# Side-chain replacements in a minibinder against an ester cyclase

The target is an ester cyclase from an Actinomycetes bacterium.

Target sequence: MRRCAVSSEENKAVVRRFIKEVFIQHDSSNIEELVSNESLKQIAPGTVQAFPDMEMTVEQLISEGDVVAVRVSAAATHKGEFRGIAATERRWEATASAWYQVRDGKISDFWVNWDWLAIMEAIGAVQRVEPSH

Starting binder: MTVEEYRTALLRAIFQYMNQNRPFSPEVQKVMELVLKILNKAGSKVDLKEAEELLKLMKKEIKNAPKDEKEFMKELKKIFKGFYKEVKKLKKKS

The predicted pose of the binder on its target:
């Protein structure tokens, strides 16, 4: 196997393992093996703590160079404090797109866009209102 | 801008900041919770005293926030002030 070809498959394996262990299995015990980015090591387990029954499906995962792109769908119950919002016990479903940069076998950077309107409406943090006259 | 256009601008600013993928400071958390509470009411039902208190809180919390959060909070405050003025106009017509 060529180093570049192995690195691409290794990069996908790192990201697949990260999603599986942290978001699907809710187990962050090996996160230091997978992630070097300090913010991600706090944000990802913290997200699961707010949503301890989270179910996540990897809809698509592709890679090019040192970047792995992932499309996911997720559902959970809002059982813990999240971003300043106290637990509401309400269920949400949403999609997200994520881009992970992998360097030296670890996730070194990331960009994630969640459908925050879907989440925030579902938990009651944002409500639809009638237009004012 | 209308009340609804200001509401949209506030939500867009909040969601864009949330997608920067970092934990919120206590200052941002306080402000965001109160902004969302006020935005969940139709303009005619917004409590103007509560909105005025939020503007005062934003001024206070901007002073305490880290630099990059100051920029977000200043922008949010600017938009919220516009929202407040339009709500005030709406209530005078009632």
């Amino acid at each position: 196997m060529r180093r570049c070809a192995v690195s691409s498959e290794e990069n996908k394996a790192v990201v697949r393992r990260f999603i599986k262990e942290v978001f699907i299995q809710h187990d962050s015990s090996n996160i230091e093996e997978l992630v070097s980015n300090e913010s991600l090591k706090q944000i990802a387990p913290g997200t699961v703590q707010a949503f301890p029954d989270m179910e996540m499906t990897v809809e698509q995962l592709i890679s090019e160079g040192d970047v792995v792109a992932v499309r996911v769908s997720a559902a959970a119950t809002h059982k813990g404090e999240f971003r300043g919002i106290a637990a509401t016990e309400r269920r949400w479903e949403a999609t997200a797109s994520a881009w992970y940069q992998v360097r030296d076998g670890k996730i070194s950077d990331f960009w994630v866009n969640w459908d925050w309107l879907a989440i925030m409406e579902a938990i009651g943090a944002v409500q639809r209102v009638e237009p004012s006259h | 801008m209308t009340v609804e256009e200001y509401r949209t601008a506030l939500l867009r600013a909040i969601f864009q900041y949330m997608n920067q993928n970092r934990p919120f400071s206590p200052e941002v958390q306080k402000v965001m919770e109160l902004v969302l509470k006020i935005l969940n009411k139709a303009g005619s039902k917004v409590d103007l005293k509560e909105a005025e208190e939020l503007l005062k809180l934003m001024k206070k919390e901007i002073k305490n926030a880290p630099k990059d959060e100051k920029e977000f909070m200043k922008e949010l405050k600017k938009i919220f002030k516009g929202f407040y003025k339009e709500v005030k106009k709406l209530k005078k017509k009632s």

All structures and binding effects described here are computed, not measured.

## A13L

What does leucine do in place of binder A13, in helix 1?

Result: The mutant ranks about level with the starting design, which remains the incumbent. Neither side chain makes steady contact with the target, so the extra bulk appears to go unused.

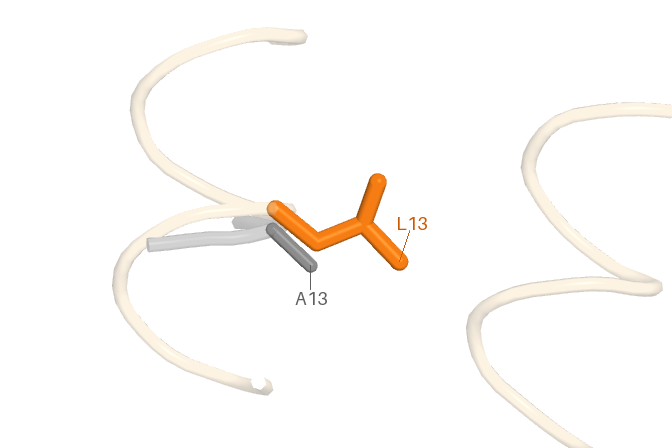
A13L has no target residue near enough to draw; close-ups show old side chains in gray, new ones in orange and target residues in blue. Here and below, any dashes link polar atoms that lie close in one sampled model; the description keeps to bonds found in a majority of the models.

## L36A and L39F

How does the binder fare when helix 2 takes a smaller L36A and an aromatic L39F?

Result: The calculation strongly disfavors the pair, and the incumbent stays. Binder L36 only grazes target A125 and V126, and L39 grazes target V129, yet the mutant has no reliable pose. Such light contacts do not explain the loss, and neither replacement is tested alone.

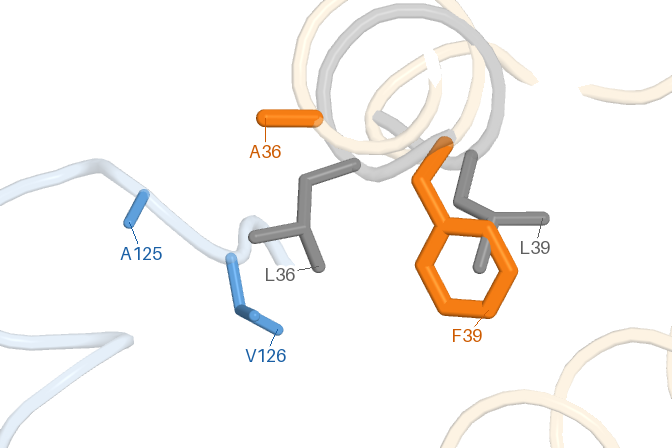
L36A and L39F, overlaid on the earlier pose, with target A125 and V126.

## N19K

What follows when binder N19, in helix 1, becomes lysine?

Result: N19K is predicted to weaken binding greatly and is dropped. The asparagine hydrogen-bonds to target N113, W116 and the backbone of W114; with lysine, the binder cannot be placed confidently. A short amide both donates and accepts hydrogen bonds, which a long, positive side chain probably cannot mimic here.

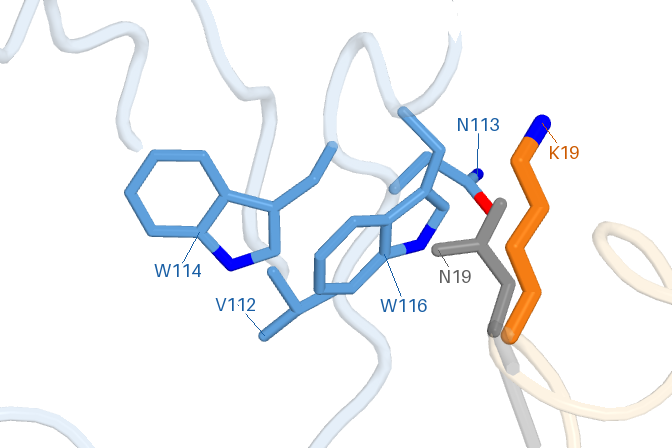
N19K, overlaid on the earlier pose, with target V112, N113, W114 and W116.

## Q29R

How does arginine compare with binder Q29, in helix 2?

Result: The ranking hardly moves, so glutamine stays. It rests on target G84, while arginine also reaches target R83. Binder N21 gains hydrogen bonds to target S39 and D109, and binder P23 meets S39, but these additions bring no clear advantage.

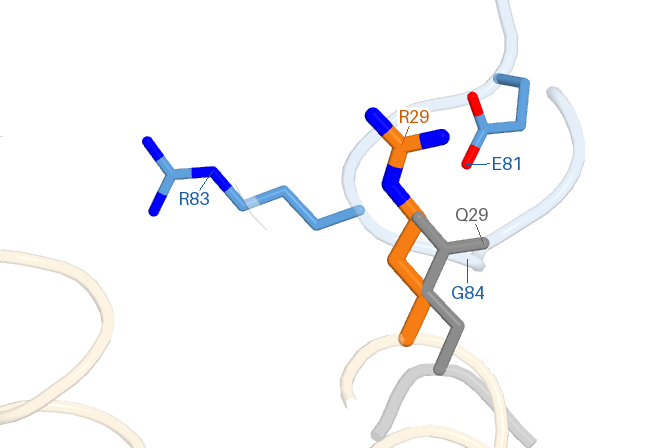
Q29R with target E81, R83 and G84.

## E4Y and N21E

What happens with E4Y in helix 1 and N21E in the following loop?

Result: This mutant ranks better and becomes the incumbent. Binder Y4 still lies against target P131 but lacks glutamate's hydrogen bond to the S132 backbone. Where binder N21 packed only on target F110, E21 adds I43, V112 and a salt bridge with R83.

Hydrogen bonds from binder N19 to target N113 and binder G43 to target S132 disappear. Glutamate's reach and charge may outweigh these losses, though neither replacement can be credited separately.

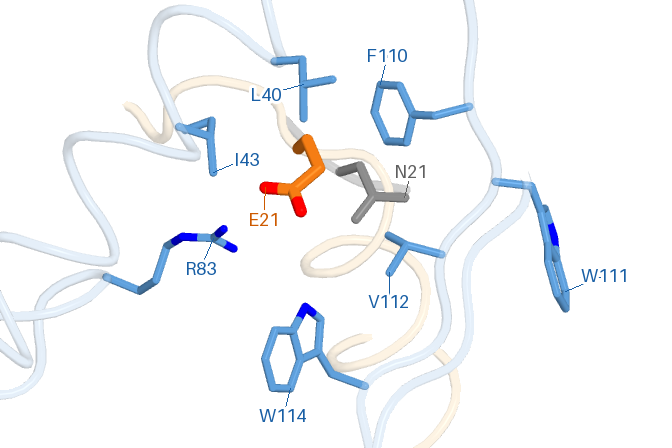
N21E with nearby target residues, including I43, R83, F110, V112 and W114.

## M18H and R22H

What do histidines do at binder M18, in helix 1, and R22, in the loop?

Result: The pair ranks far worse, leaving the incumbent in place. M18 packs against target R83, W116 and M120, while R22 only brushes target S39 and I43. The mutant has no dependable pose. A polar ring may suit methionine's largely hydrophobic site poorly, but either replacement could be responsible.

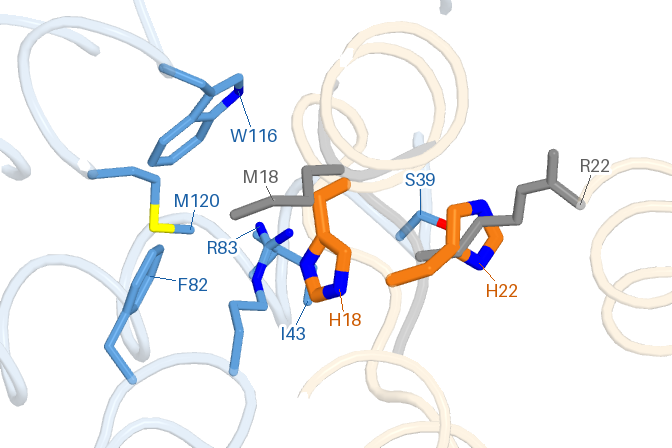
M18H and R22H, overlaid on the earlier pose, with target S39, I43, F82, R83, W116 and M120.

## F15G

What is the effect of glycine at binder F15, in helix 1?

Result: Predicted binding weakens sharply, and F15 stays. Its ring covers target W116, L117 and M120, whereas glycine scarcely reaches W116. Removing the side chain likely leaves this hydrophobic patch unfilled and may also loosen the helix.

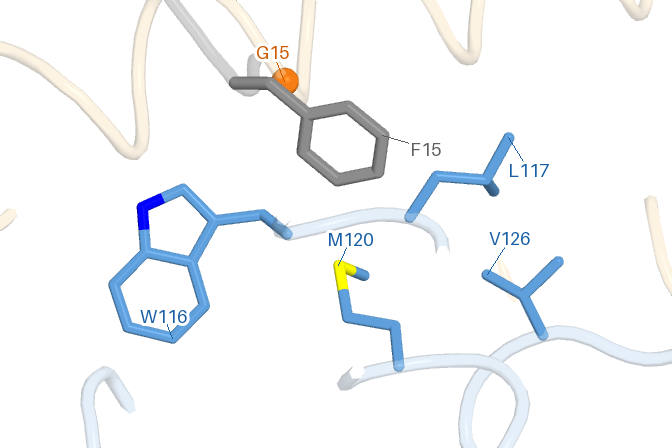
F15G with target W116, L117, M120 and V126.

## F15Y

How does tyrosine fare at the same binder position?

Result: F15Y ranks worse and is set aside. The ring still meets target W116, L117 and M120, but binder M18 loses contact with M120. The added hydroxyl may crowd the patch or be too polar for it.

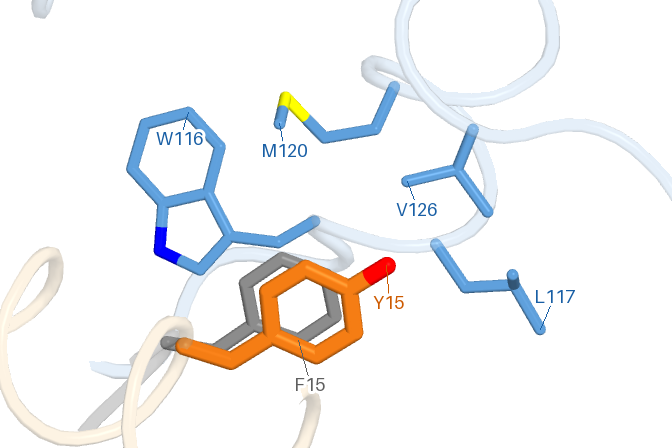
F15Y with target W116, L117, M120 and V126.

## N40V

What happens when binder N40, in helix 2, becomes valine?

Result: The calculation heavily disfavors N40V, so the incumbent holds. Asparagine hydrogen-bonds to the backbone of target A125 and Q127 and packs against V126 and Q127. Valine's side chain cannot make those bonds, a plausible reason why no credible pose emerges.

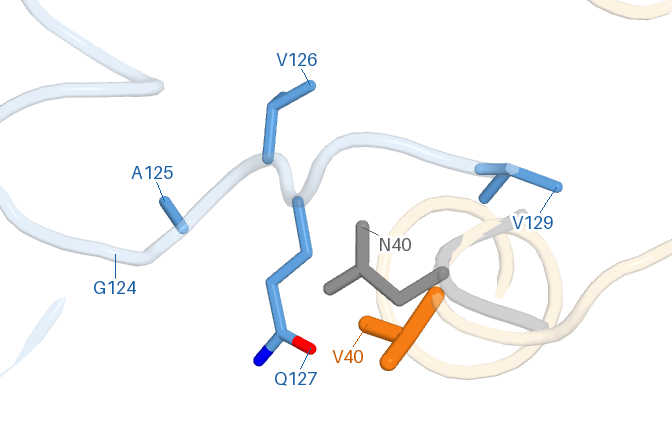
N40V, overlaid on the earlier pose, with the target loop from G124 to Q127 and V129.

## N40I

What does the larger isoleucine do at binder N40?

Result: This mutant also ranks far worse and is discarded. Again the pose is uncertain. Both branched, nonpolar replacements suggest that hydrophobic bulk cannot substitute for an amide bonding to the target loop's backbone.

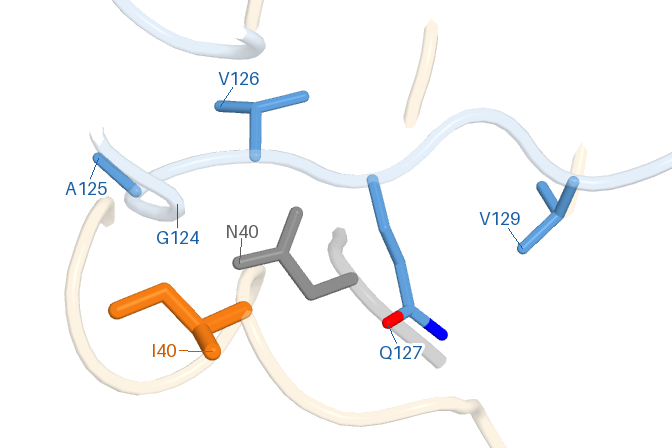
N40I with target G124, A125, V126, Q127 and V129.

## N19I and F24D

How do N19I in helix 1 and F24D in the loop act together?

Result: They are predicted to weaken binding severely, and neither is kept. In the incumbent, N19 hydrogen-bonds to target W114 and W116, and F24 leans on target R83; the mutant has no trustworthy pose. Losing the amide fits the N19K outcome, but aspartate may contribute too.

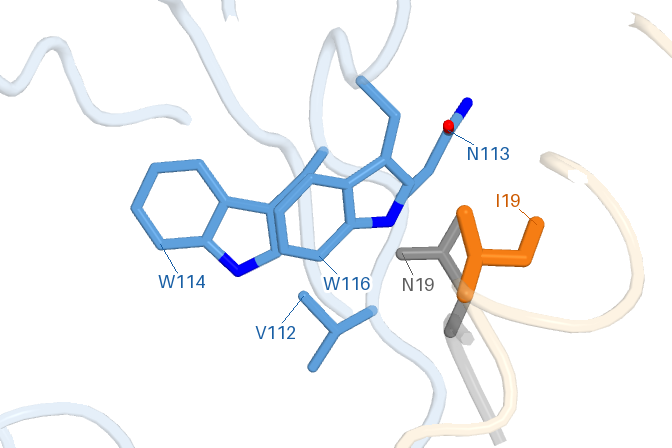
N19I with target V112, N113, W114 and W116.

## E33V

What changes when binder E33, in helix 2, becomes valine?

Result: The calculation favors E33V, making it the new incumbent. Glutamate has no steady target contact, whereas valine sits against target G84, and binder M32 now meets target R83 and I85. A compact, uncharged side chain may let the helix settle against this loop.

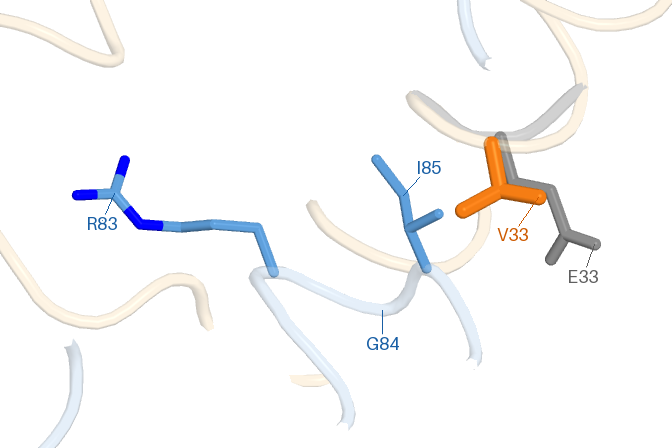
E33V with target R83, G84 and I85.

## R22L

How does leucine compare with binder R22, in the loop?

Result: Predicted binding is essentially unchanged, and arginine stays. It skims target S39, I43 and R83; leucine skims S39 and R83, while binder M32 loses target I85. The positive charge seems dispensable at this lightly engaged position.

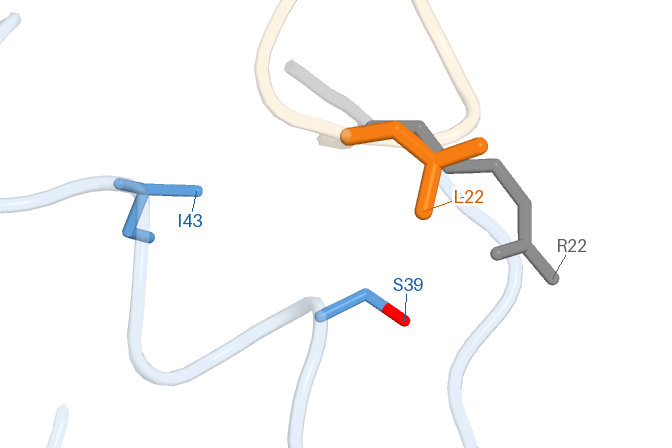
R22L with target S39 and I43.

## M18W

What does tryptophan do at binder M18, in helix 1?

Result: M18W ranks alongside the incumbent and is not adopted. Both residues pack on target W116 and M120 and hydrogen-bond through their backbone to R83. Tryptophan trades packing on target F82 for R83, while binder M32 loses target R83 and I85. The site apparently accommodates a larger hydrophobic group without rewarding it.

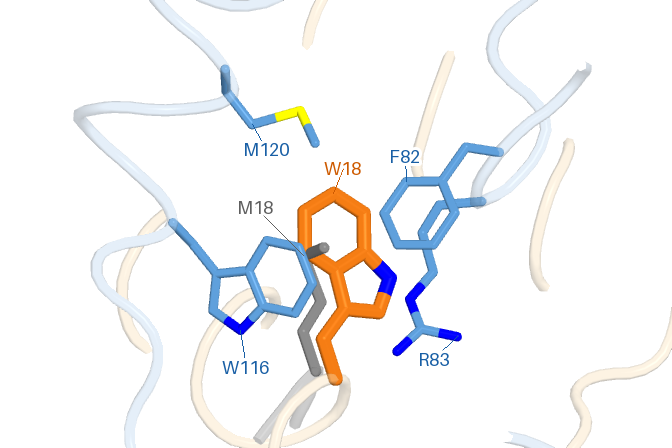
M18W with target F82, R83, W116 and M120.

## F24M

What follows when binder F24, in the loop, becomes methionine?

Result: F24M is predicted to strengthen binding and takes over as the incumbent. Both side chains pack against target R83. The backbone hydrogen bond to R83 shifts from binder M18 to R22, binder E21 gains one to target S39, and binder M32 loses target I85. Flexible methionine may let the binder loop seat more comfortably.

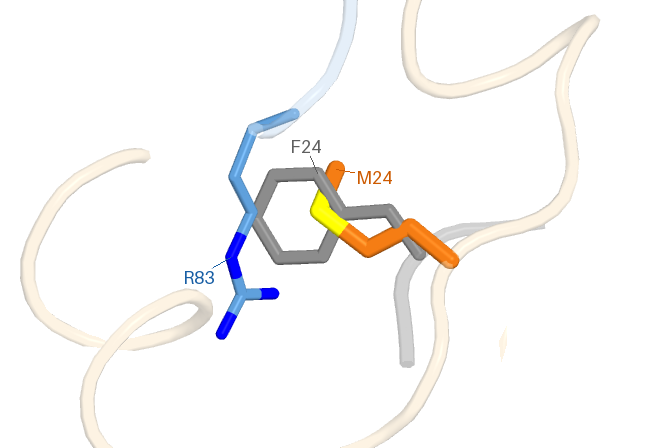
F24M with target R83.

## V33T

How does threonine compare with binder V33, in helix 2?

Result: The calculation shows no clear preference, so valine remains. Both touch target G84, although binder E21 loses its backbone hydrogen bond to target S39. Their shared small, uncharged shape may matter more than strict hydrophobicity.

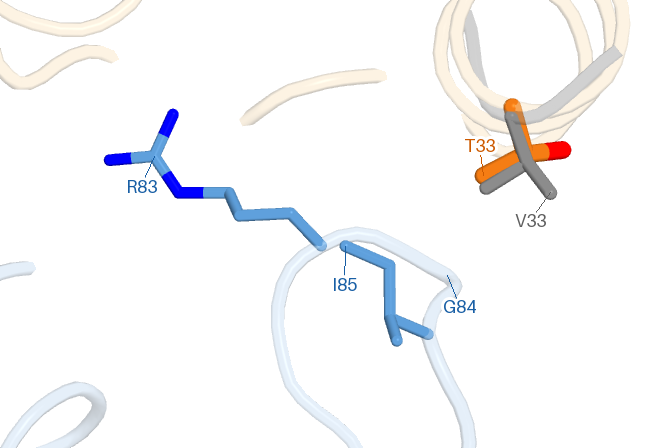
V33T with target R83, G84 and I85.

## The final design

The best design carries E4Y, N21E, F24M and E33V. It ranks far better than the start, with a confidently predicted interface.

Final binder: MTVYEYRTALLRAIFQYMNQERPMSPEVQKVMVLVLKILNKAGSKVDLKEAEELLKLMKKEIKNAPKDEKEFMKELKKIFKGFYKEVKKLKKKS

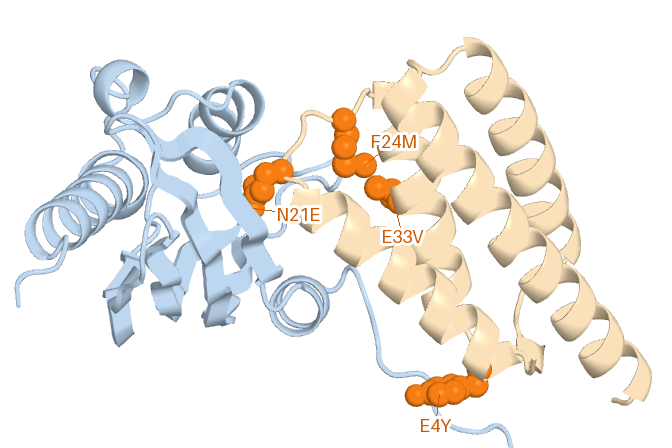
The final complex, with the target pale blue, the binder pale orange and side chains that differ from the start as orange spheres.

## What this target wants

The predictions favor hydrophobic cover for target W116, L117 and M120: phenylalanine at binder position 15, supported by methionine or tryptophan at 18. They also favor asparagines at binder 19 and 40, hydrogen-bonding to target W114 and W116 and to the A125 and Q127 backbone, respectively.

Against target R83 and G84, the calculation prefers flexible methionine at binder 24 and small, uncharged valine or threonine at 33. Binder E21 lies against target I43, F110 and V112 and finally hydrogen-bonds to W114, though its benefit is seen only together with Y4. Binder positions 13, 22 and 29 tolerate the single replacements tried.

The predictions argue against glycine or tyrosine at binder 15, lysine at 19 and branched nonpolar residues at 40. The pairs L36A/L39F, M18H/R22H and N19I/F24D are also strongly disfavored, with individual blame unresolved.